The target is a Roadblock/LAMTOR2 domain-containing protein from a Euryarchaeota archaeon.

Target sequence: MPVAVEALRKLLTDFNSRTGAKMSAIVSRSGVPVAWVLPDDAQVDNFATMAATLLGALEVMYGTMKMDAPNRITVASDSGILSVHGVSGKMFFVAMAEKQTAAFGKAVADALGKAKGLLGET

Starting minibinder sequence: SDDDIEMKLAIMTHIKFLMNTAGEPLPDAEKALKAIEKNDDPKVVAKLFKEFQKSKELKDLLARDPKIKLLHDAVFANILRSNARFKELQGQ

Predicted structure:
């Protein structure tokens, strides 16, 4: 676990640099932050808790409608986007950025591939 | 075990979330957080959290702020859904 945290933090730092994202994190589905790059670390528990709760609520909603759980969540607003992606059955990736571009989408795909490898995804 | 550690961390994160969201000091929540932090026994951690859930301070907060109650219930439900150890110990 500790060895993977530094590699995950580097992955998130590179993602933020490449995309201009304000923040990114790897979070457990129960809301425990595993690795993060945020402007203010004091906000990490709130960010992680709310992201996990959002993902869980949408999985419930889709299940009620007898649909497969979403594999991707994108929330758009005038201030930017929030992107949530499953990494494994236990972990997800979340990022906030000002704009959704093709470069952002490619960077997300690259980050997910690296995170799956580091977390032992099979 | 890793599941026991994950449960403890999720419980602690939930309490911190409530403390940050309340907009006022929650001394009983802070005491519960510190007590849970010092314990590694998952049954003790789950019991301390259950006692916190029944506390007057939390009940009063949830009764006076429907938005915080909604968020609290949603976060609790998510931990119950996503953490098998938590689900097991809540059923005891």

Every structure and outcome here comes from computational prediction, and none has been measured in an experiment.

## Variant 1

The Ile79→Arg and Ser82→Gln variant is predicted to bind more tightly than the starting design. Ile79 only grazes target Ser30, whereas the longer, polar arginine hydrogen-bonds to that residue's backbone and to target Thr49. Gln82 keeps serine's packing against target Arg29 and Ser30 and adds a hydrogen bond to Glu59.

Elsewhere, binder Asn20 and Asn78 gain bonds to the backbones of target Ala42 and Ala52, respectively, while binder Glu6 loses its bonds to Ser28 and Ser30. The new bonds may outweigh that loss, though neither mutation can be credited alone. Both are carried forward.

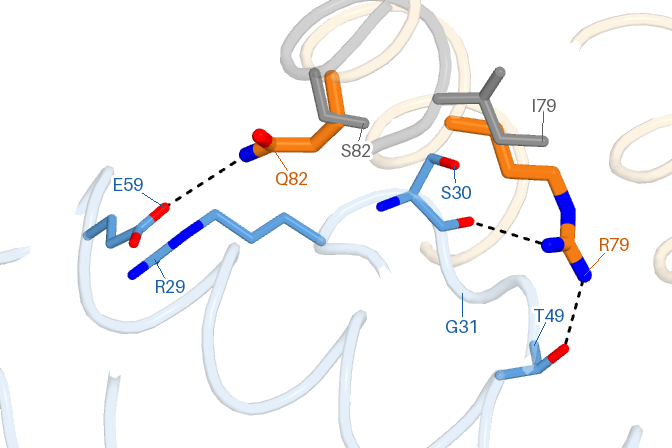
Ile79→Arg and Ser82→Gln, with old side chains gray, new ones orange, and target Arg29, Ser30, Gly31, Thr49 and Glu59 blue. Throughout, dashed lines are the polar contacts of just the one model drawn; the text counts only contacts that most of the models share.

## Variant 2

Carrying Thr21→Ser, the binder is expected to bind like the best design so far. Either side chain only brushes target Asn46, so threonine's extra methyl group seems to matter little. Thr21 stays.

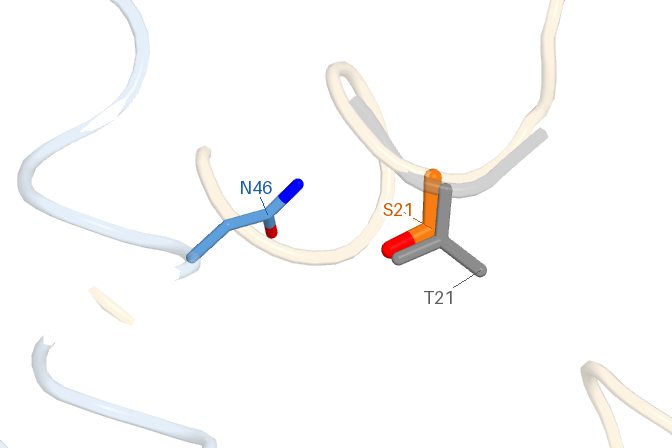
Thr21→Ser beside target Asn46.

## Variant 3

Following Ala10→Glu and Arg79→Pro, the target is predicted to be bound far worse than by the best design so far. No reliable pose emerges. Proline cannot make arginine's bonds to target Ser30 and Thr49 and tends to break helices, while glutamate may put a charge beside the target's hydrophobic Val32. Either could be responsible.

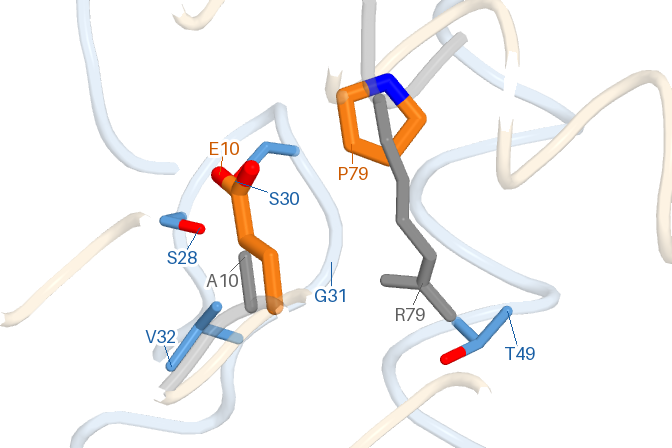
Ala10→Glu and Arg79→Pro laid onto the earlier pose, with target Ser28, Ser30, Gly31, Val32 and Thr49.

## Variant 4

The Leu9→Ala and Leu71→Pro variant shows far weaker computed binding than the best design so far. The leucines rest against target Val32 and Met50, respectively, and the variant cannot be placed with confidence. Lost hydrophobic contact and a proline within helix 5 are both plausible causes.

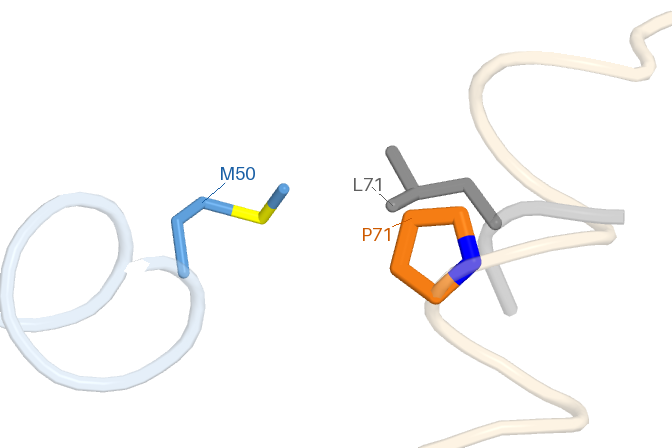
Leu71→Pro laid onto the earlier pose, with target Met50.

## Variant 5

After Ala10→Tyr and Asn20→Tyr, the binder is predicted to hold the target far more loosely than the best design so far does. Its pose is uncertain. The large rings may crowd the interface, and replacing Asn20 probably costs its hydrogen bond to the backbone of target Ala42.

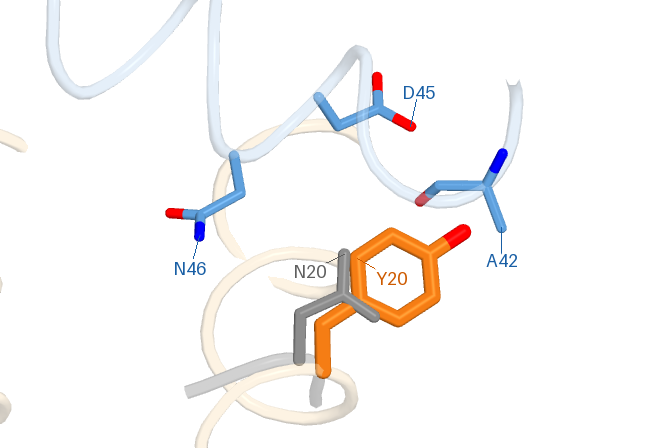
Asn20→Tyr laid onto the earlier pose, with target Ala42, Asp45 and Asn46.

## Variant 6

The Lys43→Glu variant is expected to bind about as well as the best design so far. Neither residue at this helix 3 position makes lasting contact with the target, which may be why reversing the charge is tolerated. Lys43 stays.

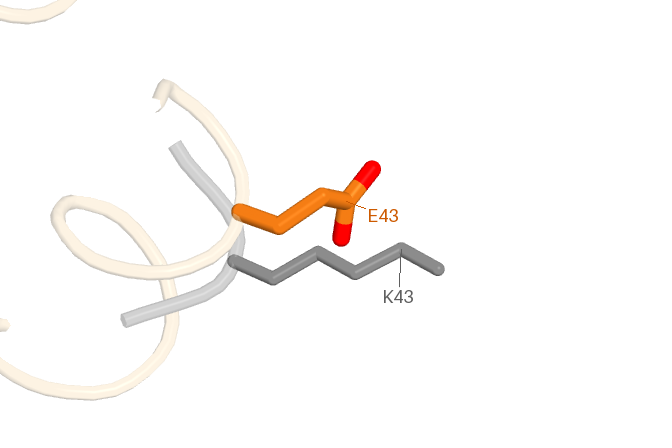
Lys43→Glu, with no target residue near enough to draw.

## Variant 7

Carrying Thr13→Ser and Gln82→Leu, the binder is predicted to bind far worse than the best design so far. Thr13 lies against target Asp45, and Gln82 bonds to target Glu59. Serine offers less packing surface and leucine cannot form that bond, but without a dependable pose the cause remains open.

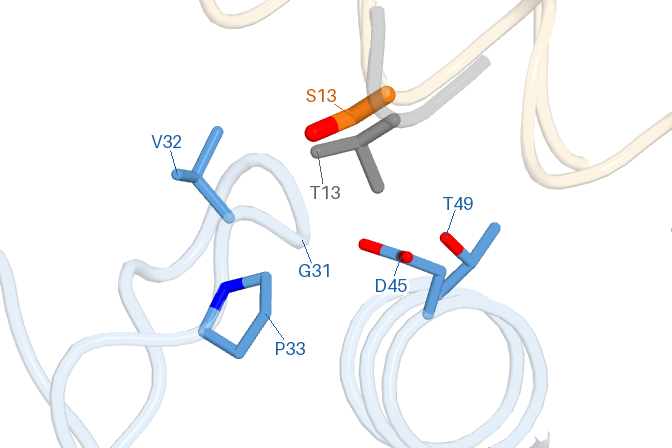
Thr13→Ser with target Gly31, Val32, Pro33, Asp45 and Thr49.

## Variant 8

Following Leu71→Gln and Val75→Ala, the target is expected to be bound far better than by the best design so far. Gln71 packs against target Met50 as leucine does. Val75 presses on target Thr49 and Thr53, which alanine hardly reaches, and binder Glu6 regains its hydrogen bonds to target Ser28 and Ser30.

Less bulk at position 75 may let the helices settle more favorably, although the more polar residue at 71 could matter as much. Both mutations are carried forward.

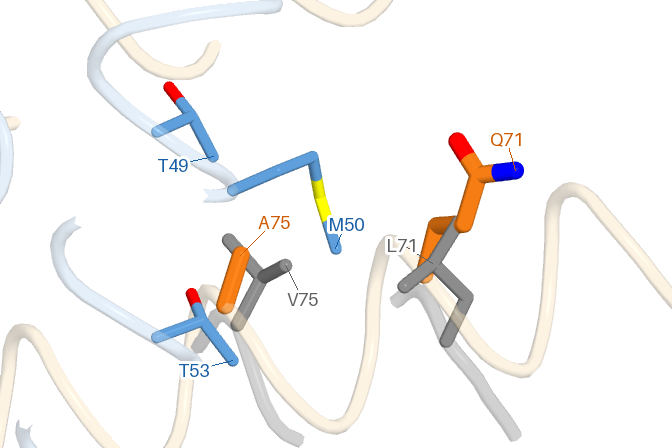
Leu71→Gln and Val75→Ala with target Thr49, Met50 and Thr53.

## Variant 9

The Phe17→Val and Gln82→Val variant shows weaker predicted binding than the best design so far. Phe17 spans target Asn46, Thr49 and Met50; the smaller valine picks up Asp45 but loses Met50. Val82 still lies against target Arg29 and Ser30, while binder Asn20 loses its bond to Ala42. These losses along the target's helix may explain the decline.

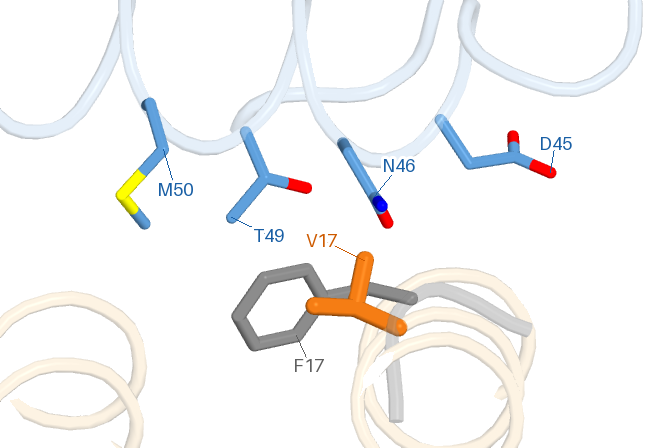
Phe17→Val with target Asp45, Asn46, Thr49 and Met50.

## Variant 10

After Asn78→Glu, the binder's modelled grip is far looser than that of the best design so far. Asparagine hydrogen-bonds to the backbones of target Arg29 and Ala52. Glutamate packs against target Thr53 and Gly56 but makes neither bond, and sits close to target Glu59. Losing the amide's hydrogen-bond donor and bringing like charges together probably both hurt.

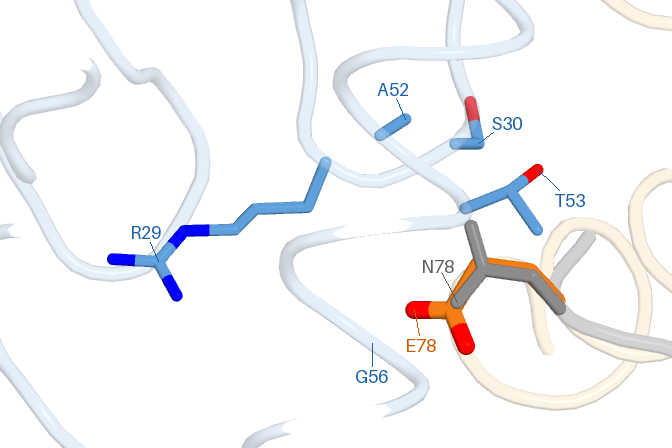
Asn78→Glu with target Arg29, Ser30, Ala52, Thr53 and Gly56.

## Variant 11

The Phe17→Arg and Arg81→Tyr variant is predicted to bind far less tightly than the best design so far. Arg17 keeps phenylalanine's partners, adds target Asp45 and hydrogen-bonds to Asn46. Tyr81 retains contact with target Val60, and binder Gln82 gains a bond to Glu59. These contacts do not explain the drop, though partly burying a charge at position 17 might.

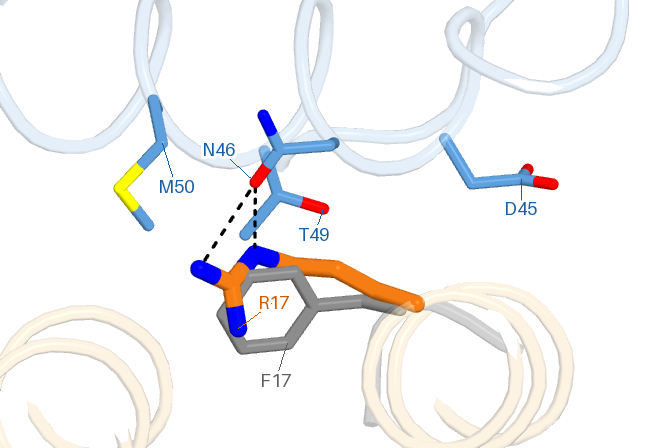
Phe17→Arg with target Asp45, Asn46, Thr49 and Met50.

## Variant 12

Carrying Arg81→Tyr alone, the binder is expected to bind worse than the best design so far. Both residues meet target Val60, and binder Gln82 again gains its bond to Glu59, so the contacts offer no clear cause. The drop is smaller than in variant 11, suggesting that Phe17→Arg does additional harm there.

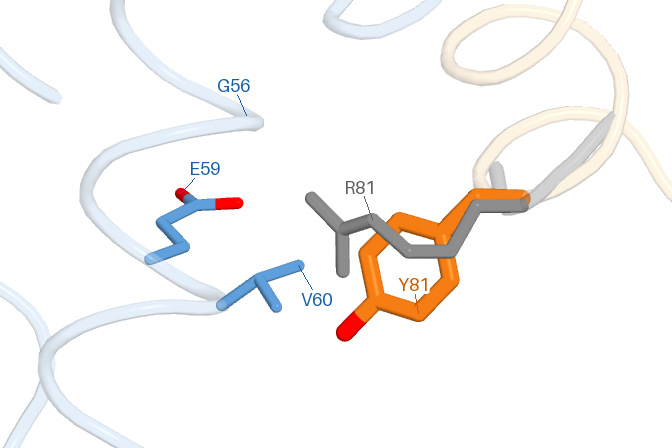
Arg81→Tyr with target Gly56, Glu59 and Val60.

## Variant 13

Following Ala10→Val and Lys16→Gln, the target is predicted to be bound far worse than by the best design so far. There is no trustworthy pose. Valine may crowd target Ser30 and Val32, which alanine just skims, while glutamine removes a positive charge lying against target Asp45.

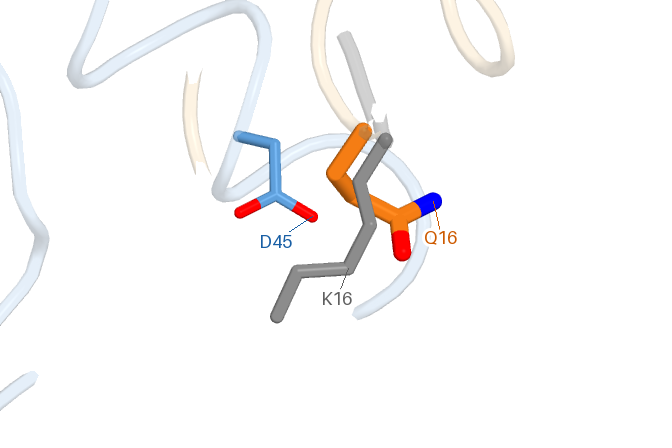
Lys16→Gln laid onto the earlier pose, with target Asp45.

## Variant 14

The Leu9→Lys and Arg79→Ile variant shows far weaker computed binding than the best design so far. Lys9 still meets target Val32, but brings a charge to a hydrophobic contact. Ile79 gives up the hydrogen bonds to target Ser30 and Thr49. This fits the value of arginine suggested by variant 1, without isolating it.

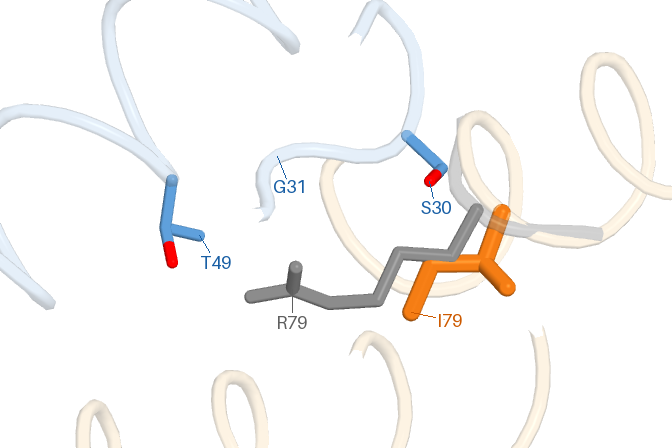
Arg79→Ile with target Ser30, Gly31 and Thr49.

## Variant 15

After Leu70→Ala, the binder is predicted to hold the target more tightly than the best design so far does. Neither residue steadily touches the target, so contacts do not account for the gain; an indirect effect on how helix 5 sits is possible. The mutation is carried forward.

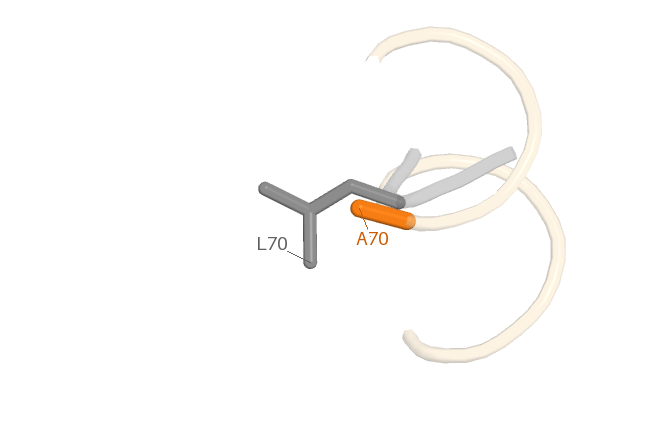
Leu70→Ala, with no target residue near enough to draw.

## Variant 16

The Gln82→Lys variant is expected to bind far less tightly than the best design so far. Glutamine packs against target Arg29 and Ser30, whereas lysine merely grazes Glu59, despite their opposite charges. Binder Thr13 and Arg79 gain packing on target Val32 and Ser30, but binder Glu6 loses its hydrogen bonds and Arg81 leaves target Val60. The interface appears to shift unfavorably.

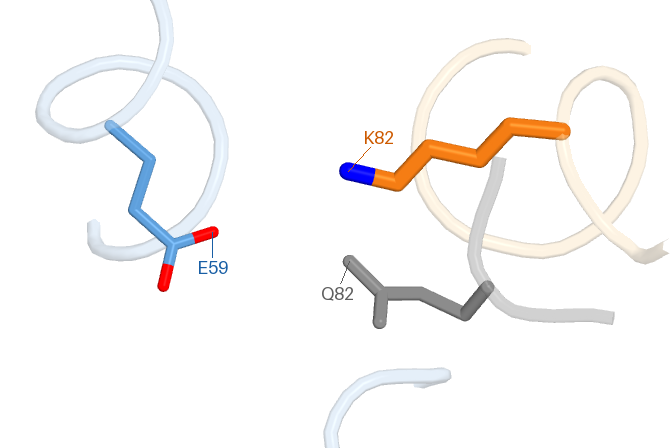
Gln82→Lys with target Glu59, the old binder laid onto the new pose.

## Variant 17

Carrying Asn20→Leu, the binder is predicted to bind far worse than the best design so far, and its placement is unresolved. Leucine is similar in size to asparagine, but its side chain cannot hydrogen-bond to the backbone of target Ala42, suggesting that this position needs its polar group.

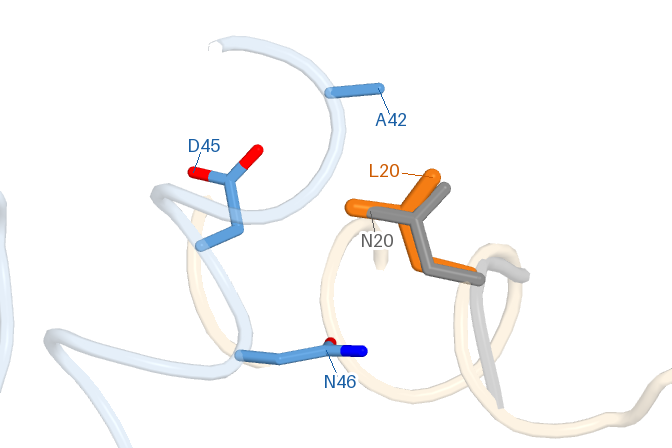
Asn20→Leu laid onto the earlier pose, with target Ala42, Asp45 and Asn46.

## Variant 18

The Phe17→Ser variant shows far weaker modelled binding than the best design so far. Serine bonds to target Asn46 and touches Thr49 but misses Met50. Binder Thr13 gains contact with target Val32, while binder Glu6 loses its bonds to Ser28 and Ser30. A new hydrogen bond seems a poor substitute for the ring's broad packing.

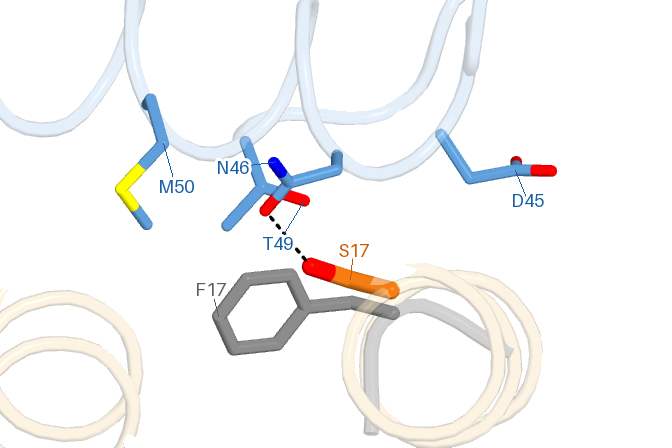
Phe17→Ser with target Asp45, Asn46, Thr49 and Met50.

## What the target wants

The best design overall is variant 15, which carries Leu70→Ala, Leu71→Gln, Val75→Ala, Ile79→Arg and Ser82→Gln. It has a confidently modelled interface and is predicted to bind far better than the starting design.

Final sequence: SDDDIEMKLAIMTHIKFLMNTAGEPLPDAEKALKAIEKNDDPKVVAKLFKEFQKSKELKDLLARDPKIKAQHDAAFANRLRQNARFKELQGQ

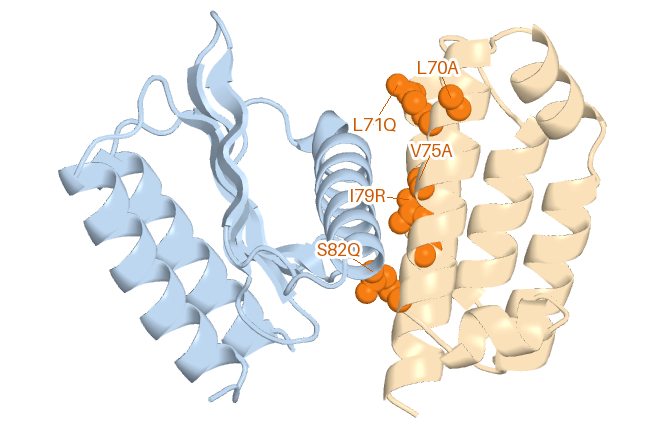
The final complex, with the target pale blue, the binder pale orange and the side chains that differ from the start as orange spheres.

On binder helix 1, the predictions favor a large hydrophobic ring at 17 across target Asn46, Thr49 and Met50, and a small amide at 20 for the Ala42 backbone. Less directly, they support Glu6 bonding to target Ser28 and Ser30, Leu9 against target Val32, and Thr13 and Lys16 against target Asp45.

On helix 5, they favor hydrogen-bond donors that reach the target's backbone: Asn78 for Arg29 and Ala52, and Arg79 for Ser30. Arg81 suits the spot beside target Val60, and Gln82 the target loop at Arg29 and Ser30. Small Ala70 helps, as does the pairing of Gln71 with Ala75.

The predictions disfavor a small or charged residue at 17, leucine at 20, glutamate at 78, tyrosine at 81 and lysine at 82. Prolines in helix 5 and larger residues at 10 also look risky, although they appear only alongside other mutations.